The target was a DUF4387 domain-containing protein from Alphaproteobacteria.

Target sequence: MSSVAQIVQKVRSKNAGPFWLTIDIFCGSPAAYAQIAQGLSTDRVAALFRTTPDQIKRFDIADLNVVKFSLPRPTIQGSRTDRDMHGAGWAPLIAELEIN

Starting nanobody, numbered sequentially rather than by an antibody scheme: EVQLLESGGGEVQPGGSLRLSCAASGFTVSSYMMSWYRQAPGKQREWVSVILRVGETDYAESVKGRFTISRDNAKNTLYLQMSSLRAEDTAVYYCVRIDVRASPDIGGMFYYWGQGTLVTVKP

Predicted starting complex, target first:
Amino acid sequence: MSSVAQIVQKVRSKNAGPFWLTIDIFCGSPAAYAQIAQGLSTDRVAALFRTTPDQIKRFDIADLNVVKFSLPRPTIQGSRTDRDMHGAGWAPLIAELEIN
Amino acid sequence: EVQLLESGGGEVQPGGSLRLSCAASGFTVSSYMMSWYRQAPGKQREWVSVILRVGETDYAESVKGRFTISRDNAKNTLYLQMSSLRAEDTAVYYCVRIDVRASPDIGGMFYYWGQGTLVTVKP
Repeated sequence: MSSVAQIVQKVRSKNAGPFWLTIDIFCGSPAAYAQIAQGLSTDRVAALFRTTPDQIKRFDIADLNVVKFSLPRPTIQGSRTDRDMHGAGWAPLIAELEIN
Repeated sequence: EVQLLESGGGEVQPGGSLRLSCAASGFTVSSYMMSWYRQAPGKQREWVSVILRVGETDYAESVKGRFTISRDNAKNTLYLQMSSLRAEDTAVYYCVRIDVRASPDIGGMFYYWGQGTLVTVKP
């Protein structure tokens, strides 16, 4: 089992307006891309962010070796909840997941 | 049995430096995502820095270039080296372990918080 961080070149996240976020996984090679595209299911991303797979838009961009997710932000910007008050970039959370 | 014990806080002049320590027990620090958070008086708790199991680090923009997260696996201790401190850095700083889970039954982020250590940067 390897984490996403061990397999890929970079994970980046960005707020897309007040209600959406995007996560870009720059795999860095066709082999890493295949491993992520096959090993990181949308169901797992949904479980991590406590949403449903149908709320997530996924783009597997083979020519760029990129897997991209677009999903509702878990909280409204500025909201105070225990699980979302970290202000952490969402990328580290994806990067920590294990793939096999 | 998971315990996180912060130390190293105190009073410092602007431009000064401090190193915070977090002694972990009940788990091995290098086996988990570890993070620092802070809470200034009257403000929401905010993320400061993170170190992944593989050792990759990241920082909030407000501290980037001034703070460095690290760990010492032999001492089972997490550190935050703070330099060029400003009045805005005055806060209680918390050591945090973050468990990331992505299974259908148990998904989300699970946090274990220390008690916090106060850093005061004089005006």

The structures and binding effects described here are plausible, but all were computed and none measured.

## Design 1: A102W and G108Q

Two small residues in the binder's CDR3 were enlarged. A102 had rested against target R44 and L97, while G108 had made a main-chain hydrogen bond with target A47. The result was a much poorer predicted binder, with no reliable placement on the target. Crowding seemed likely, though the two mutations could not be judged separately, and neither was kept.

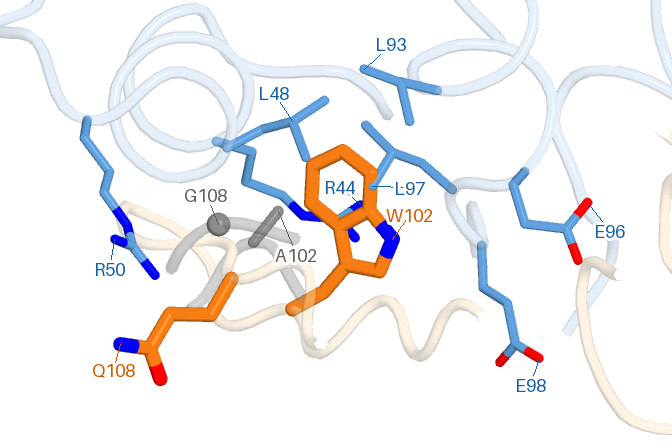
A102W and G108Q laid onto the earlier pose near target R44, L48, R50 and L97, with old side chains gray, new ones orange and target residues blue. In every panel, a dashed line is a polar contact in that particular model; a bond that most other predictions lack is treated as absent in the text.

## Design 2: R53H and V54T

In the starting binder's CDR2, R53 had formed salt bridges with target E96 and E98 and a hydrogen bond to the E96 backbone, and V54 had touched target Q6. Together, R53H and V54T were expected to reduce affinity sharply. No convincing complex emerged. A short, mostly neutral histidine would probably lose the salt bridges, although the threonine may also have contributed.

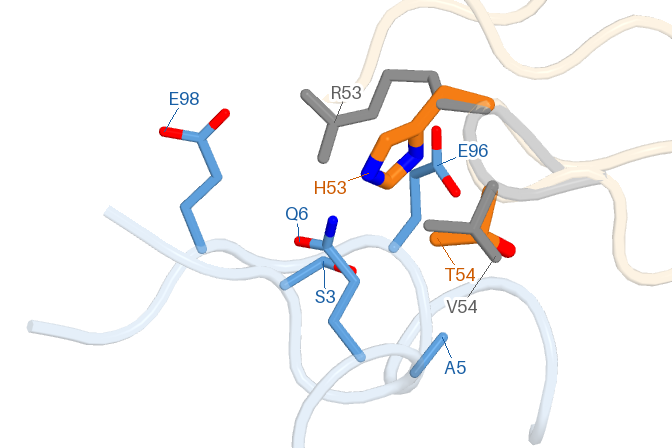
R53H and V54T laid onto the earlier pose, with target Q6, E96 and E98.

## Design 3: G108V

G108V, alone, put a branched side chain on the binder glycine whose backbone bonded to target A47. The modelled interaction got far weaker than in the starting design, and the binding geometry became uncertain. The loop may need glycine's close approach or its unusual backbone freedom here.

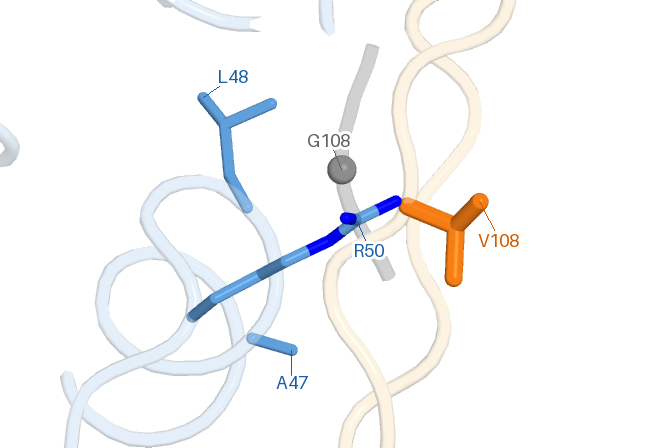
G108V superimposed on the earlier pose beside target A47, L48 and R50.

## Design 4: M33D

M33, in the binder's CDR1, had lain against target P92, L93 and E96. With aspartate there, the nanobody was expected to be a much weaker binder, and it could not be placed with confidence. A carboxylate would plausibly be costly to bury against proline and leucine, especially beside a glutamate.

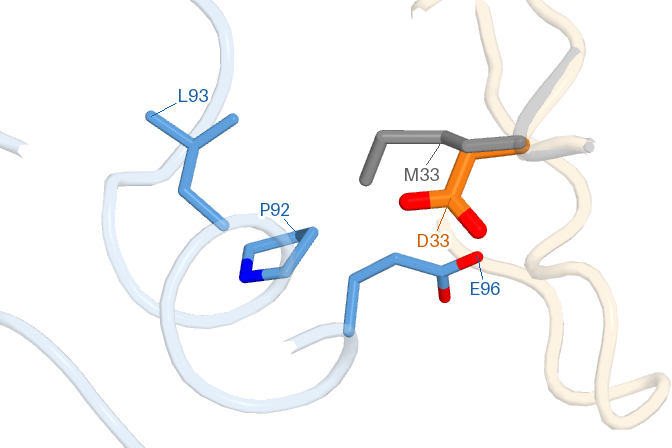
M33D laid onto the earlier pose, with target P92, L93 and E96.

## Design 5: G107L

G107L replaced a CDR3 glycine that had hydrogen-bonded through its backbone to target R50. This gave a far poorer predicted binder, so the starting sequence remained the best design so far. There was no dependable structure to inspect, but leucine may have crowded the target or strained the loop.

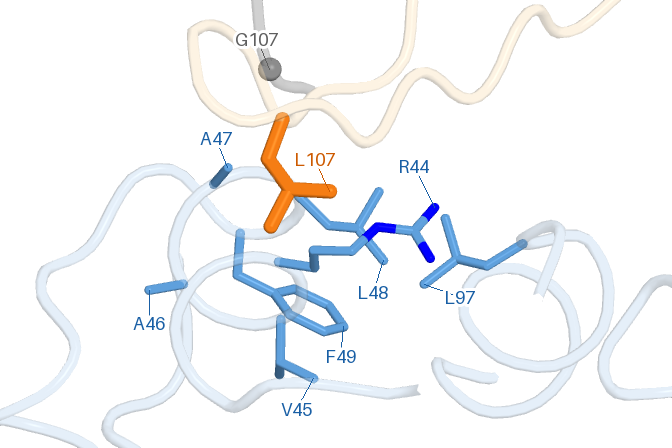
G107L superimposed on the earlier pose near target A46, A47, L48 and F49.

## Design 6: M109I

M109I exchanged a flexible CDR3 methionine, which had leaned on target L93, for a compact, beta-branched residue. The mutation was expected to enhance affinity greatly and was carried forward. I109 nestled against target L48 and F49 as well as L93, and binder V100 also gained contact with L93. Isoleucine apparently fitted this hydrophobic patch more snugly, with less side-chain freedom to lose on binding.

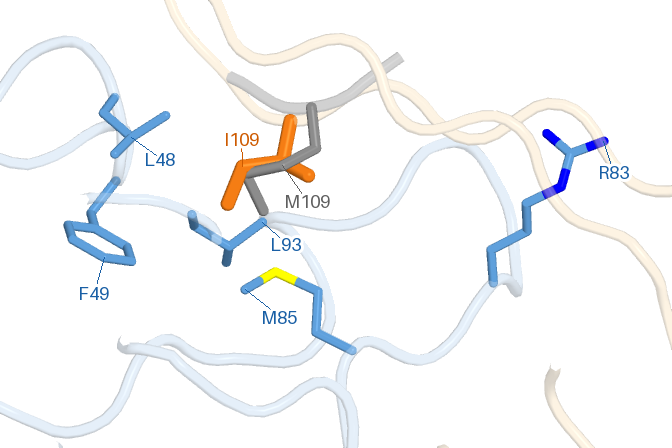
M109I among target L48, F49, M85 and L93.

## Design 7: G108S

With I109 in place, G108S added a small polar side chain at the binder's main-chain link to target A47. The modelled interaction became much weaker than in design 6. S108 hydrogen-bonded to the backbone of target A47 and L48 and pressed against L48, but binder V100 lost target L48 and L93, and binder G107 lost its bond to target R50. Even serine seemed to disturb the surrounding loop, consistent with the valine result.

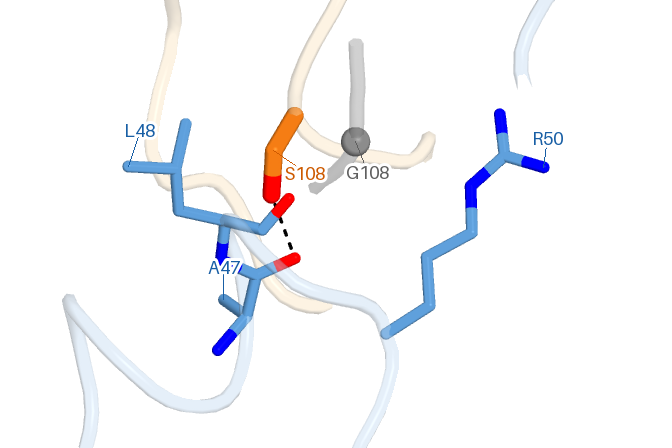
G108S beside target A47, L48 and R50.

## Design 8: D105P and I106L

Neither D105 nor I106, both in the binder's CDR3, had made steady contact with the target. The variant carrying D105P and I106L was a better predicted binder and became the best design so far. P105 still had no lasting contact and L106 only grazed target A47, yet binder P104 gained target D43 and R44, and binder A102 gained target L48. The benefit was probably indirect, through loop shape. Proline can stiffen a turn, but neither mutation was tested alone.

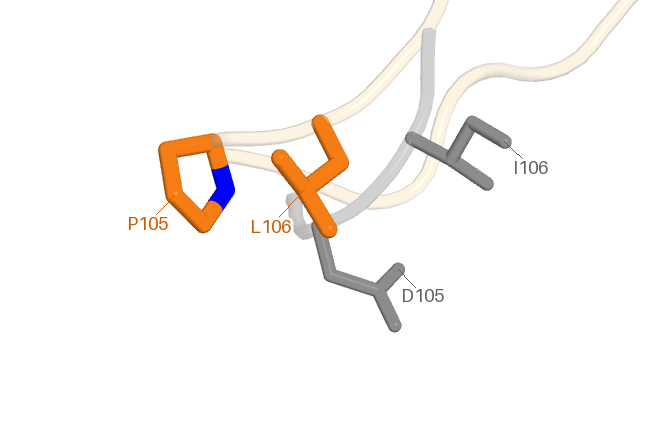
D105P and I106L, with no target residue close enough to be drawn.

## Design 9: I109L

I109L moved the branch point of the binder side chain that sat against target L48, F49 and L93. Relative to design 8, this was expected to reduce affinity severely. L109 touched target M85 and L93 but left L48 and F49. The nanobody shifted, with its M33 and V50 losing target P92 and its W47 trading target G89 for G87. Since methionine had also missed L48 and F49, shape seemed to matter beyond hydrophobicity.

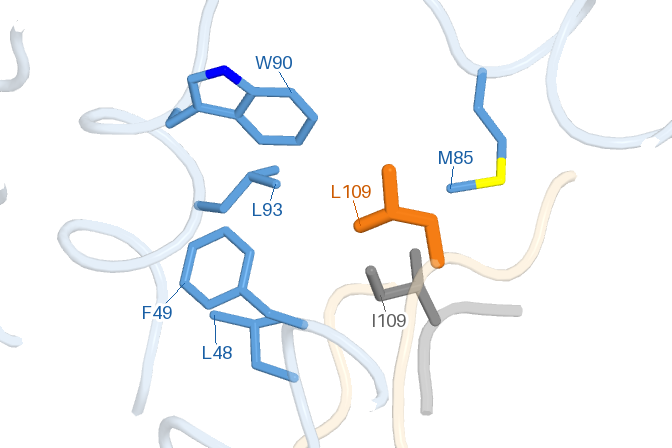
I109L with target L48, F49, M85, W90 and L93.

## Design 10: L52K

L52, in the binder's CDR2, covered target P92, A95 and E96 in the best design so far. Changing it to lysine made a much poorer predicted binder, without a trustworthy docked arrangement. Although target E96 offered an opposite charge, the proline and alanine probably favored a less polar neighbor.

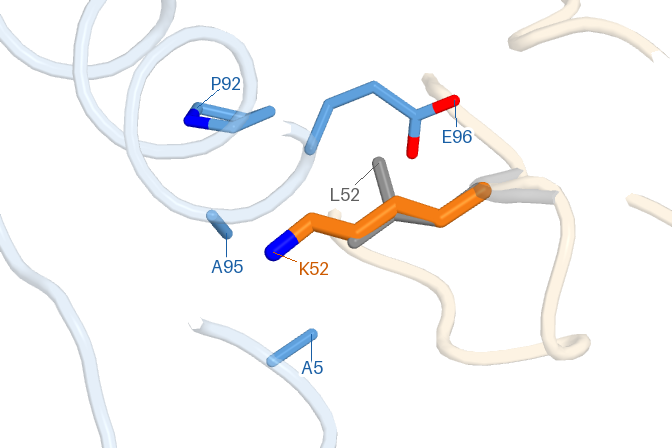
L52K laid onto the earlier pose near target A5, P92, A95 and E96.

## Design 11: I98F and R101W

Two lightly engaged CDR3 residues became aromatic: I98 had brushed target L93, and R101 had brushed target A47 and L48. The modelled interaction got far weaker. F98 found no steady partner, and W101 only skimmed target L48 and L97. The binder shifted, and its W47, L52 and P104 lost target G89, A95 and A47, respectively. One or both rings may have unsettled the fit while adding little contact.

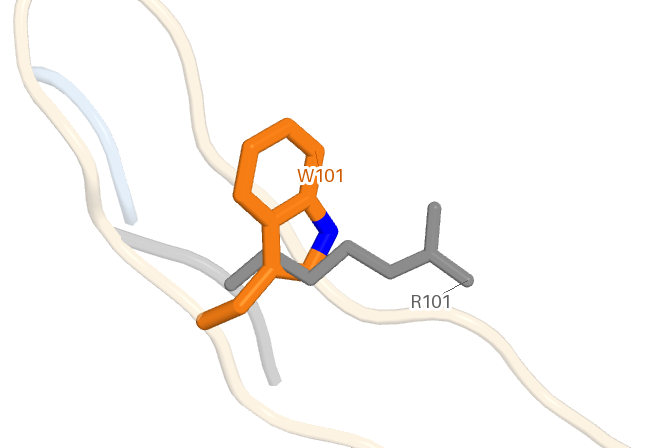
R101W, with no target residue near enough to be shown.

## Design 12: R53Y and A102Y

Tyrosine replaced both binder R53, the salt-bridge partner of target E96 and E98, and binder A102, which lay against target R44, L48 and L97 with a backbone hydrogen bond to R44. This variant was expected to be a far weaker binder, leaving design 8 in the lead. Its position on the target was unresolved. Lost charge pairing, crowding at 102, or both could have been responsible.

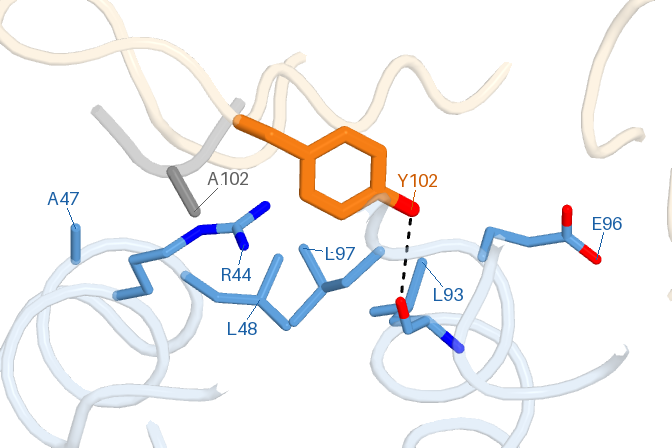
A102Y with target R44, A47, L48 and L97.

## Design 13: L52Y

L52Y put a phenolic ring where the binder's leucine had met target P92, A95 and E96. The modelled interaction got stronger, and this became the best design so far. Y52 kept those partners and reached target A5, suggesting that it covered the surface more fully. In the binder's framework, K43 gained contact with target M85, R45 a main-chain hydrogen bond to M85, and E46 contact with target H86. Binder R53 gave up its hydrogen bond to the backbone of target E96 but retained its salt bridges.

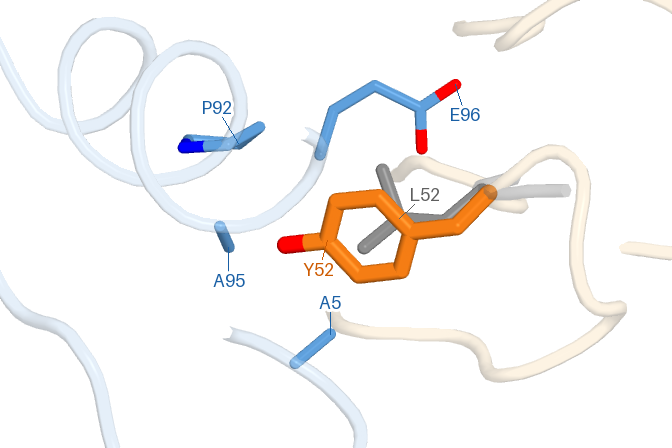
L52Y with target A5, P92, A95 and E96.

## Design 14: Y52H and A102W

Y52H shrank the binder ring spanning target A5, P92, A95 and E96, while A102W enlarged the alanine tucked against target R44, L48 and L97. Compared with design 13, the pair was expected to reduce affinity greatly, and no credible binding mode was found. Every design with a bulky residue at 102 had fared badly, which suggested limited room, but each had also carried another mutation.

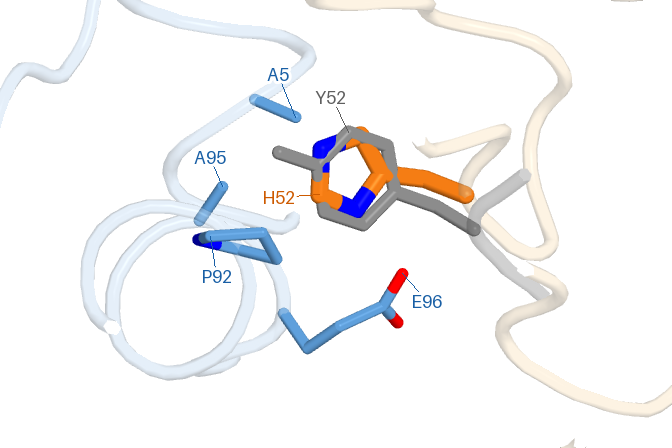
Y52H beside target A5, P92, A95 and E96.

## Design 15: R53K and I109F

R53K kept the binder's positive charge opposite target E96 and E98, and I109F kept a hydrophobic residue facing target L48, F49 and L93. The outcome was a much poorer predicted binder whose contacts could not be assigned reliably. Lysine may not reproduce arginine's reach, and phenylalanine may not fit where isoleucine did. Either could account for the loss.

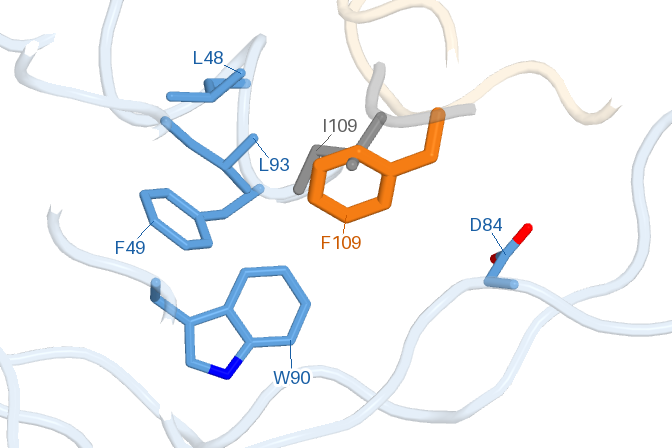
I109F with target L48, F49, W90 and L93.

## Design 16: Y52F

Y52F removed only the hydroxyl from the binder tyrosine lying across target A5, P92, A95 and E96. The modelled interaction became much weaker. F52 held on to A5, P92 and A95 but lost E96, and binder V100 lost target L97. Leucine and tyrosine had both touched E96, so that contact may matter. No hydrogen bond had been seen for the hydroxyl, however, and the contacts did not fully explain so large a drop.

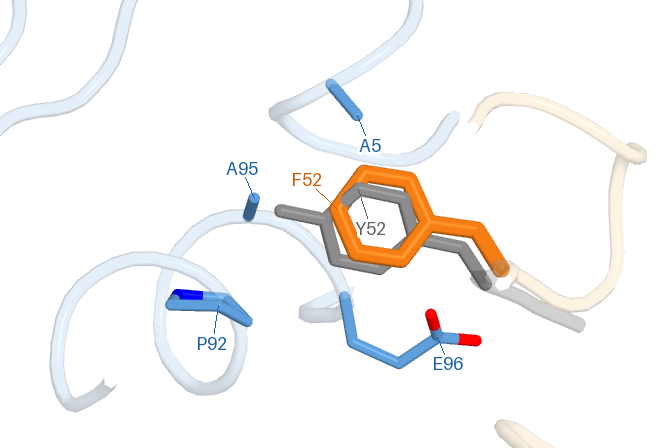
Y52F near target A5, P92, A95 and E96.

## The best design and what the target favored

Design 13 was the best overall. It carried L52Y, D105P, I106L and M109I, and was expected to be a much stronger binder than the starting nanobody.

Its sequence: EVQLLESGGGEVQPGGSLRLSCAASGFTVSSYMMSWYRQAPGKQREWVSVIYRVGETDYAESVKGRFTISRDNAKNTLYLQMSSLRAEDTAVYYCVRIDVRASPPLGGIFYYWGQGTLVTVKP

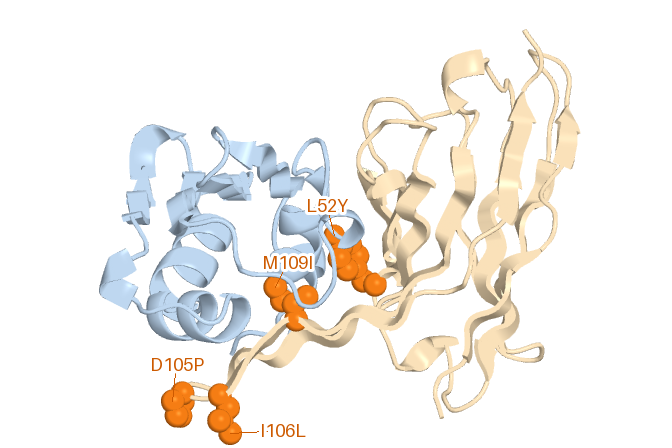
The whole final complex, with the target pale blue, the binder pale orange and the side chains changed by L52Y, D105P, I106L and M109I as orange spheres.

The predictions favored closely fitted hydrophobic contact with target L48, F49, P92, L93 and L97. Binder I109 suited this surface much better than methionine or leucine, with M33, W47, V50 and V100 covering more of it. In CDR2, tyrosine was preferred at 52, alongside an arginine at 53 facing target E96 and E98. The binder's framework extended the interface to target M85 and H86, though those positions were never varied.

In CDR3, the models favored glycines at 107 and 108, whose backbones bonded to target R50 and A47, the P105 and L106 pair, and probably a small residue at 102. They argued against side chains on those glycines, aspartate at 33, lysine at 52 and, less certainly, added aromatic bulk in CDR3. Even changes as conservative as I109L and Y52F carried large predicted costs.